# Side-chain replacements in a minibinder against 15-hydroxyprostaglandin dehydrogenase

The target is 15-hydroxyprostaglandin dehydrogenase [NAD(+)] from Ditrysia.

Target sequence: MAEVLTDKVIVITGAAEGIGYAIADSFLEKNPKAVIILDINEKLGAESAQTLNSKYGGKKAVYIKCDVTTDLEAVSKEIFDRYKTVDVLVNNAGITDEKLVRKTVALNVTAVLEWTFKFWEHMRKDKGGNGGTIINVSSICGYRRDQFLPVYKATKHAVMGFTRTIGHTFNYDLTGVRVVALCPGFTKTSLASKDRITVDPAIIRHYINYMKNTCPWQNPDSVGKAAAEVYEKGASGTAWEIEGGKPIVEVP

Starting binder sequence: LKKYSVDVVDLDFDNDEEVEATVKEALKQMRELVEILKKGGKKVLKEASDQFDDLILDMSILSQFNEVVDKYADEYKAIEKDYQEVIKALQ

Folding the sequences together gives this model.
Amino acid sequence: MAEVLTDKVIVITGAAEGIGYAIADSFLEKNPKAVIILDINEKLGAESAQTLNSKYGGKKAVYIKCDVTTDLEAVSKEIFDRYKTVDVLVNNAGITDEKLVRKTVALNVTAVLEWTFKFWEHMRKDKGGNGGTIINVSSICGYRRDQFLPVYKATKHAVMGFTRTIGHTFNYDLTGVRVVALCPGFTKTSLASKDRITVDPAIIRHYINYMKNTCPWQNPDSVGKAAAEVYEKGASGTAWEIEGGKPIVEVP
Amino acid sequence: LKKYSVDVVDLDFDNDEEVEATVKEALKQMRELVEILKKGGKKVLKEASDQFDDLILDMSILSQFNEVVDKYADEYKAIEKDYQEVIKALQ
């Protein structure tokens, strides 16, 4: 049966802009109880929450400043104290930076795992929770091969392995916590995002040519709608591709 | 409709003057496309918006490889805002 976002409490990391913002926007359209926008950029995060509240009415978009690599304990405590039940976590915060290996792993892998376990323990029915859903934003880079972005691809492959394991049917049956992956293709971002992609200078021209002439690009709103659709119908432990604005496809 | 493009594939990203010239040209073309949309309306919507989106992608690529783009962030933001208002009015 389709899951519903109505009256749900939703937490989204990296939600001030780009894909995270588009997910927040698409989820707010479904009339949830609250969407908590977590982002390290305080100015942009506050502006984004205000924009979403103006669009949908009320004060359902709530910004909390958060560095996912350092603030899990304090921020999760604040959220759990205020809302008691969290129904959905979207792990979206991440970077693409081939020069900053440790930071990339900390953001794209370690934070995802730690945030998942913290919220998964809070949600689990077998330990007094109400169940819930965790959506891990991976990428087509989580399962595709090419000659670009080895650090980024390694981190997104790790998220796929984690998601499929913790979300396995056995674990879902035990805990009532559904864990799924959303896997976007290349998505248009604004200059304000400040995501910097650093590639080997020897291959920069080839990477630019690939991005411009081969990738089926899409707007963030396609990814936001895909996230809502994956929430509504994705089985635990599954992964779902959204590329070029086309209908979602389950990743085998 | 005139073809609007800039060449980011063969650009020397270590040459700040070349990158800056490309950024300025892309912004000029984006402004021209917004004016075309304002005057031509729905008749030109698909072709002009497709070309504007291609220039948005070019600007995103430029910003990832050279900091000179940061000098133009406010101008870019203003053009993008005008574009979104025009597109919304035509849909």

The structures and binding effects described here, however plausible, are computed rather than measured.

## 1. Val69→Met

The binder replacement Val69→Met, in helix 3, is predicted to be harmless. Valine has no persistent partner, whereas the longer methionine reaches target Leu191. Binder Met59 and Tyr76 already cover that leucine, which may explain why more hydrophobic contact adds little. The starting design is retained.

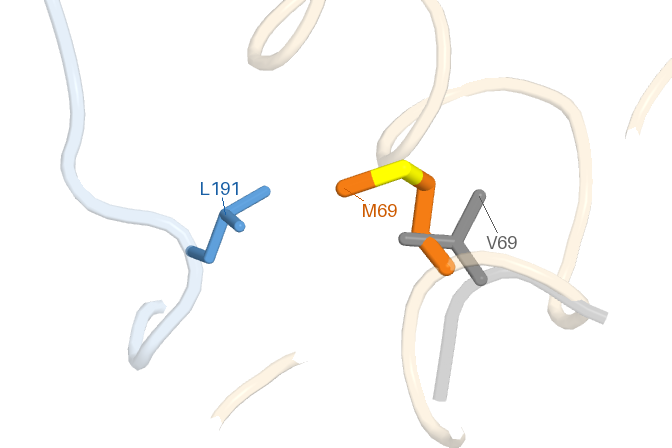
Val69→Met beside target Leu191, with the old side chain in gray, the new one in orange and the target residue in blue. Here and below, any dashes link polar atoms that lie close in one sampled model; some don't hold up in repeat predictions, and the text doesn't count them.

## 2. Asp10→Glu and Asp53→Glu

With Asp10→Glu in a loop and Asp53→Glu in helix 2, the mutant ranks about level with the start and is not kept. The longer acids preserve their respective salt bridges to target Arg205 and Lys188, and Glu10 adds a backbone hydrogen bond to Arg205. These flexible basic partners apparently accommodate either length.

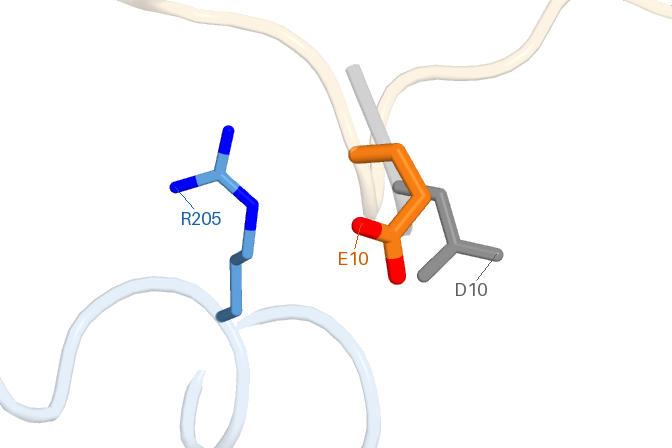
Asp10→Glu with target Arg205.

## 3. Val6→Leu and Tyr76→Phe

Combining Val6→Leu with Tyr76→Phe leaves predicted binding essentially unchanged, and neither is adopted. Loop residue Val6 only grazes target Lys212, and leucine finds no lasting contact. In helix 3, phenylalanine rests on target Leu191 as tyrosine does, suggesting that the hydroxyl is dispensable.

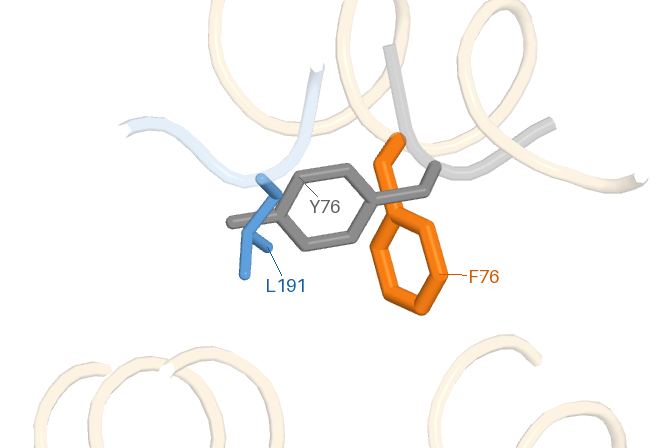
Tyr76→Phe with target Leu191.

## 4. Glu80→Tyr

Glu80→Tyr, in helix 3, is predicted to be neutral and is set aside. Glutamate merely brushes target Ser190, and tyrosine makes no stable contact. The position probably lies too near the edge of the interface for the exchange of a charge for a ring to matter.

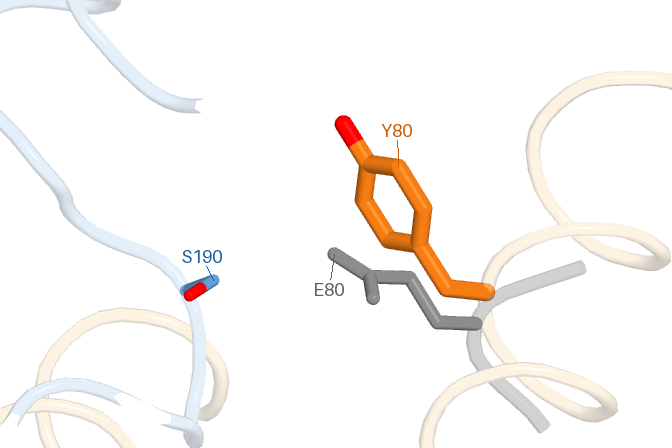
Glu80→Tyr with target Ser190.

## 5. Phe65→Trp

Phe65→Trp, in helix 2, is predicted to weaken binding. Phenylalanine sits in a hydrophobic patch formed by target Val199, Ile204, Tyr207 and Ile208. Tryptophan keeps Val199 and Ile204 but trades Tyr207 and Ile208 for Ile197 and Thr198. The larger ring seems to fit less well against the target helix, and Phe65 stays.

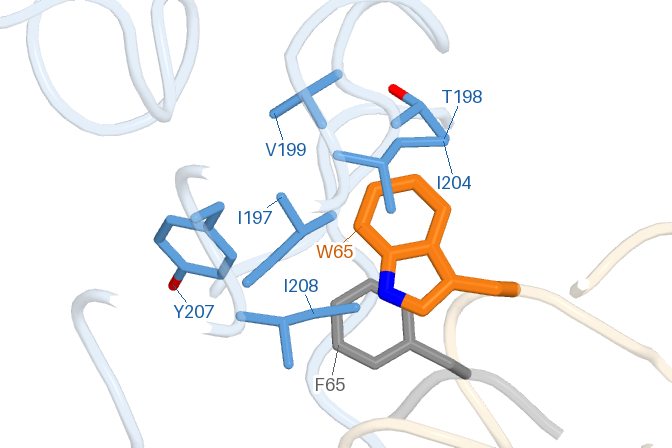
Phe65→Trp among target Ile197, Thr198, Val199, Ile204, Tyr207 and Ile208.

## 6. Val8→Tyr and Met59→Leu

The mutant carrying Val8→Tyr and Met59→Leu ranks much like the start, which remains the best design so far. In the loop, Tyr8 keeps contact with target Lys212 and extends to Ile208. In helix 2, the shorter Leu59 almost loses target Leu191. A gain and a loss may cancel, or both may be unimportant.

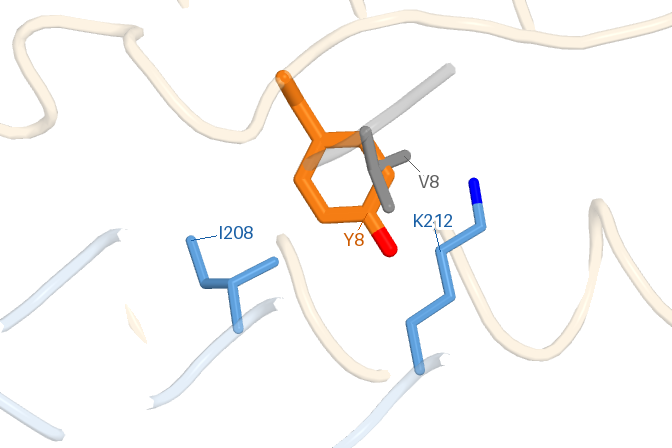
Val8→Tyr with target Ile208 and Lys212.

## 7. Asp53→Glu

On its own, Asp53→Glu is predicted to be harmless but brings no advantage. Either carboxylate pairs with target Lys188, as in mutant 2, so the extra methylene appears to matter little in this background. Aspartate is retained.

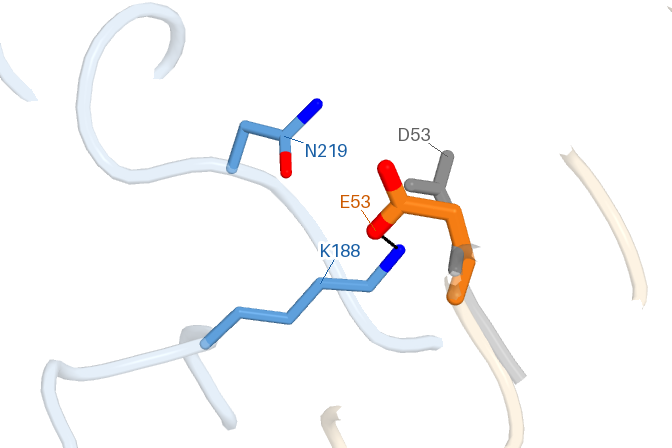
Asp53→Glu with target Lys188 and Asn219.

## 8. Asp53→Asn and Tyr76→Thr

The modelled interface deteriorates when Asp53→Asn accompanies Tyr76→Thr, and both are discarded. Neutral asparagine loses the salt bridge to target Lys188 and finds no other steady partner. Threonine still meets target Leu191, although it offers less nonpolar surface than a ring. The lost charge is a plausible cause, but the effects cannot be separated.

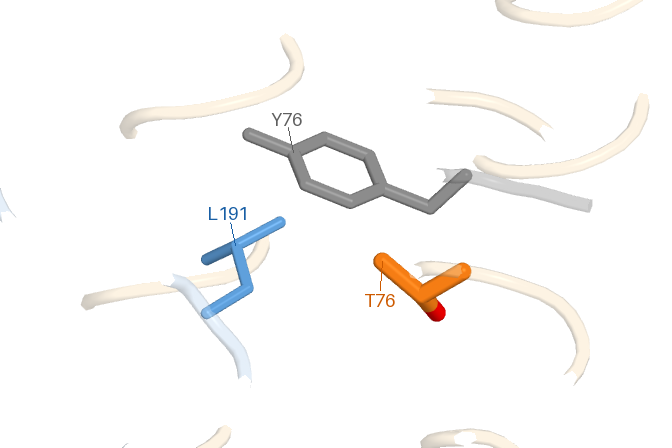
Tyr76→Thr with target Leu191.

## 9. Asp53→Asn and Phe65→Asn

Together, Asp53→Asn and Phe65→Asn are predicted to diminish binding, so the start is again retained. The mutant cannot be placed reliably on the target, leaving its contacts unknown. Chemically, it lacks both the charge that pairs with target Lys188 and the ring that fills the hydrophobic patch, and either loss could contribute.

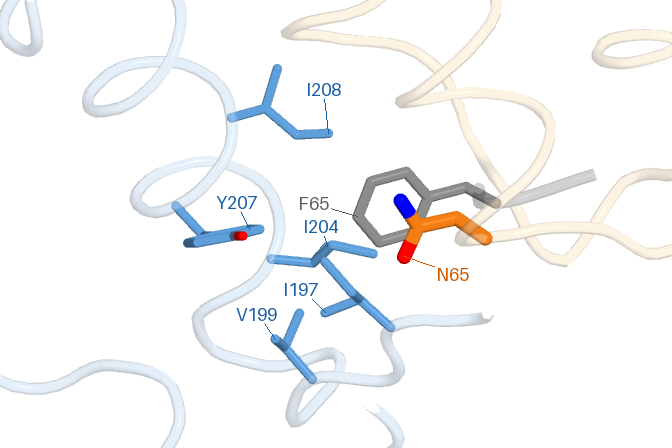
Phe65→Asn with target Ile197, Val199, Ile204, Tyr207 and Ile208.

## 10. Leu57→Lys

Leu57→Lys, in helix 2, is predicted to strengthen binding. Like leucine, lysine lies against target Trp217, but it also donates a hydrogen bond to the backbone of target Lys212. A hydrocarbon stem with a polar tip may suit this mixed surface.

Nearby, binder Ile56 gains contact with target Lys188, while binder Ser60 meets target Trp217 and hydrogen-bonds to the Thr189 backbone. That last bond also appears in mutant 3 without benefit, so it is unlikely to be the whole explanation. This mutant becomes the best design so far.

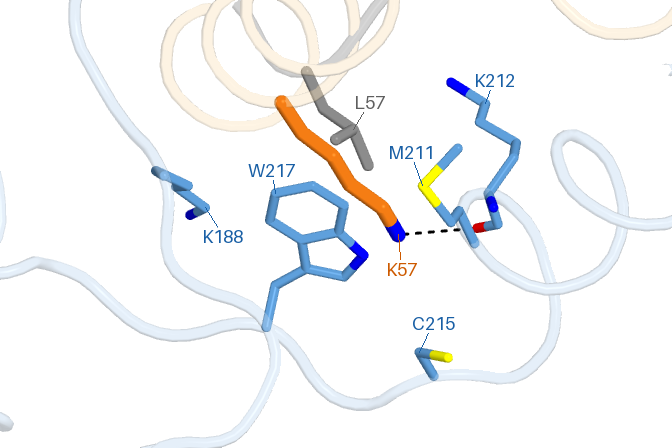
Leu57→Lys with target Lys188, Met211, Lys212, Cys215 and Trp217.

## 11. Lys57→Val and Ser60→Ile

With Lys57→Val and Ser60→Ile, the modelled interface improves. These helix 2 positions give up their hydrogen bonds to the target backbone, and both branched side chains instead press against target Lys188 and Trp217. Binder Ser63 gains contact with target Leu191 and a hydrogen bond to the Ala192 backbone, although binder Ile61 loses Trp217.

Compact hydrophobic packing appears to outweigh the lost polar bonds, but neither replacement can be credited alone. Both are carried forward.

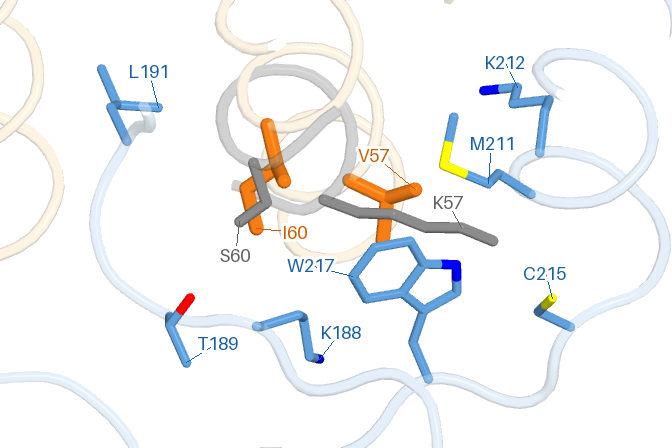
Lys57→Val and Ser60→Ile with target Lys188, Thr189, Leu191, Met211, Lys212, Cys215 and Trp217.

## 12. Val57→Met and Met59→Tyr

The mutant with Val57→Met and Met59→Tyr ranks far worse than the best design so far and is dropped. Met57 keeps target Trp217 but loses Lys188, while Tyr59 contacts target Ala192 instead of Leu191. Binder Ile56, Asp58 and Ser63 also lose packing, which suggests that the larger side chains disturb the seating of helix 2.

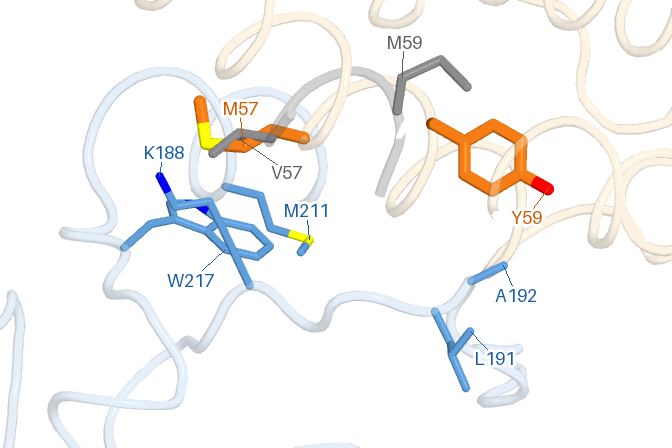
Val57→Met and Met59→Tyr with target Lys188, Leu191, Ala192, Met211 and Trp217.

## 13. Val9→Glu and Val57→Tyr

Pairing Val9→Glu with Val57→Tyr is predicted to be very harmful, and neither is kept. Loop residue Val9 lies against target Asn209 and Lys212 and makes a backbone hydrogen bond to Arg205. Glutamate exchanges all of these for contact with target Ile208, a poor partner for a charge. Tyr57 retains target Lys188 and Trp217, but its binder neighbours Ile56 and Asp58 lose packing. A shifted loop, a crowded helix or both could be responsible.

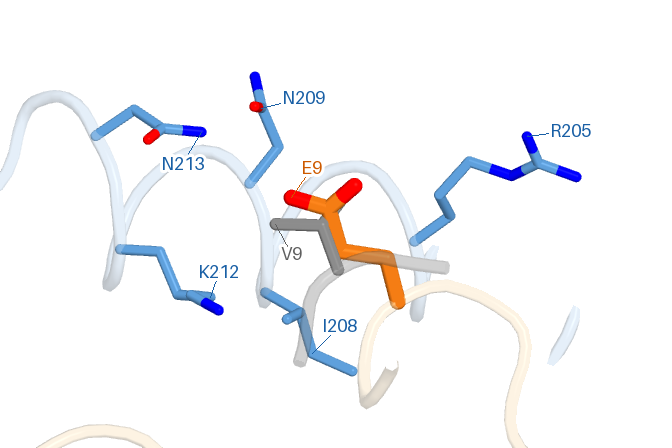
Val9→Glu with target Arg205, Ile208, Asn209, Lys212 and Asn213.

## 14. Val57→Tyr and Asn66→Arg

Val57→Tyr with Asn66→Arg is predicted to weaken binding sharply, and the pair is rejected. Loop residue Asn66 has no regular partner, and arginine only skims target Arg196. Tyr57 again keeps valine's partners, yet binder Ser63 loses its bond to target Ala192, and binder Phe65 loses target Met211. Extra bulk at position 57 is common to mutants 12 to 14 and is a reasonable suspect, though none isolates it.

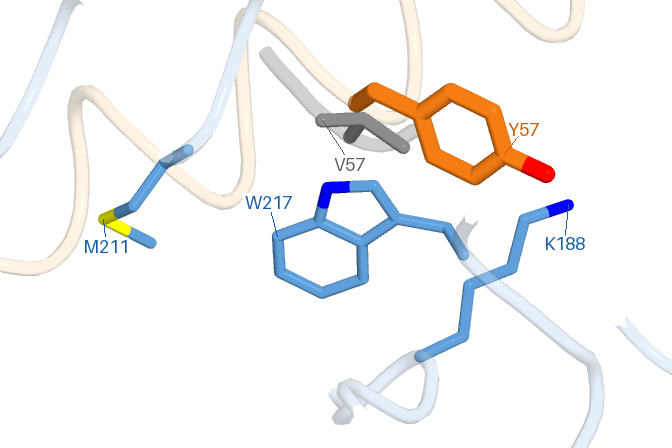
Val57→Tyr with target Lys188, Met211 and Trp217.

## 15. Phe13→Tyr and Asp53→Glu

Introduced together, Phe13→Tyr and Asp53→Glu are predicted to boost binding, and both are carried forward. The loop ring at position 13 still rests on target Ile208 and the acid still pairs with target Lys188, while binder Asp58 loses packing against target Lys212. These contacts do not explain the gain. Asp53→Glu is neutral alone, but in a different background, so the benefit cannot safely be assigned to Tyr13.

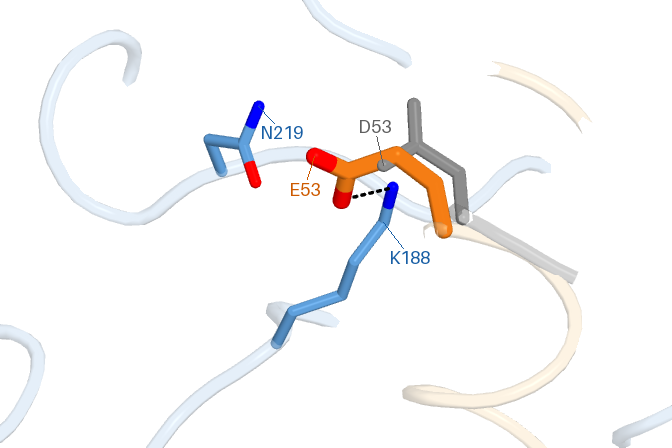
Asp53→Glu with target Lys188 and Asn219.

## 16. Val9→Trp and Val69→Trp

On introducing Val9→Trp and Val69→Trp, the modelled interface deteriorates severely. Trp9 adds target Ile208 to valine's partners but forfeits the backbone hydrogen bond to Arg205. Position 69 merely swaps a glancing contact with target Leu191 for one with Ala192. Binder Val57, Met59 and Phe65 lose target Lys188, Leu191 and Ile208, respectively, suggesting that one or both large rings displace helix 2. Both valines are retained.

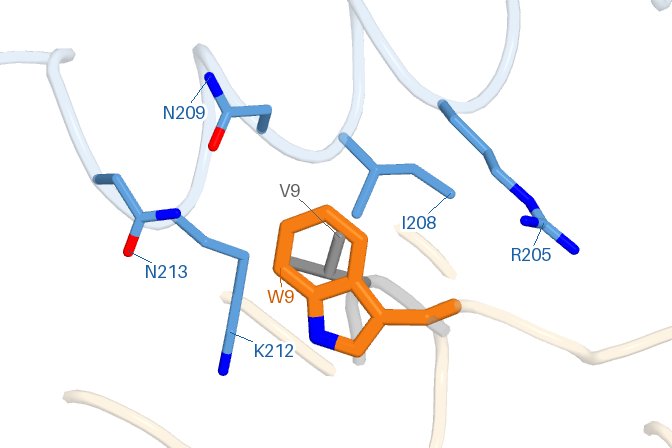
Val9→Trp with target Arg205, Ile208, Asn209, Lys212 and Asn213.

## The resulting design and the target's preferences

The best design overall is mutant 15, which ranks far better than the start and has a confidently predicted interface. Its net replacements are Phe13→Tyr, Asp53→Glu, Leu57→Val and Ser60→Ile.

Final binder sequence: LKKYSVDVVDLDYDNDEEVEATVKEALKQMRELVEILKKGGKKVLKEASDQFEDLIVDMIILSQFNEVVDKYADEYKAIEKDYQEVIKALQ

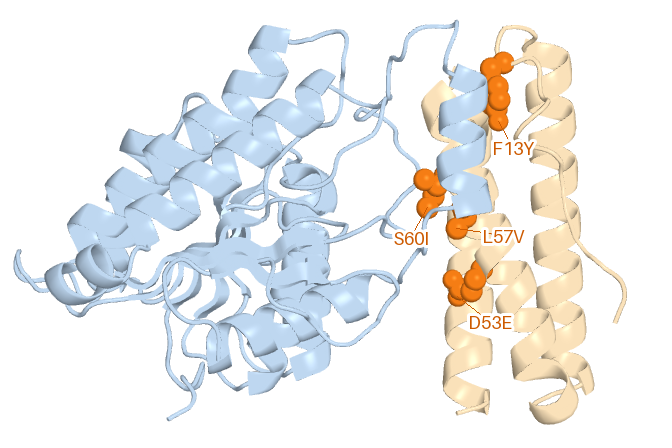
The whole final complex, with the target in pale blue, the binder in pale orange and the side chains that differ from the start as orange spheres.

The predictions favor an interface carried by binder helix 2. Compact, branched hydrophobic residues at 57 and 60 work as a pair against target Lys188 and Trp217, and an acid at 53 complements the charge of that lysine. Phenylalanine at 65 suits the patch of target Ile204, Tyr207, Ile208 and Met211, with binder Ile61 alongside. Binder Met59, Ser63 and an aromatic ring at 76 cover target Leu191.

Along the target helix, the favored arrangement has a small valine at binder position 9, tyrosine at 13, and acids at 10 and 58 facing target Arg205 and Lys212. The replacements tried at peripheral binder positions 6 and 80 bring no predicted gain.

The predictions argue against tryptophan at binder position 65. On the evidence of paired replacements only, they also disfavor asparagine at 53 or 65, methionine or tyrosine at 57, and glutamate or tryptophan at 9. Overall, they favor close fit and matched charges over added bulk.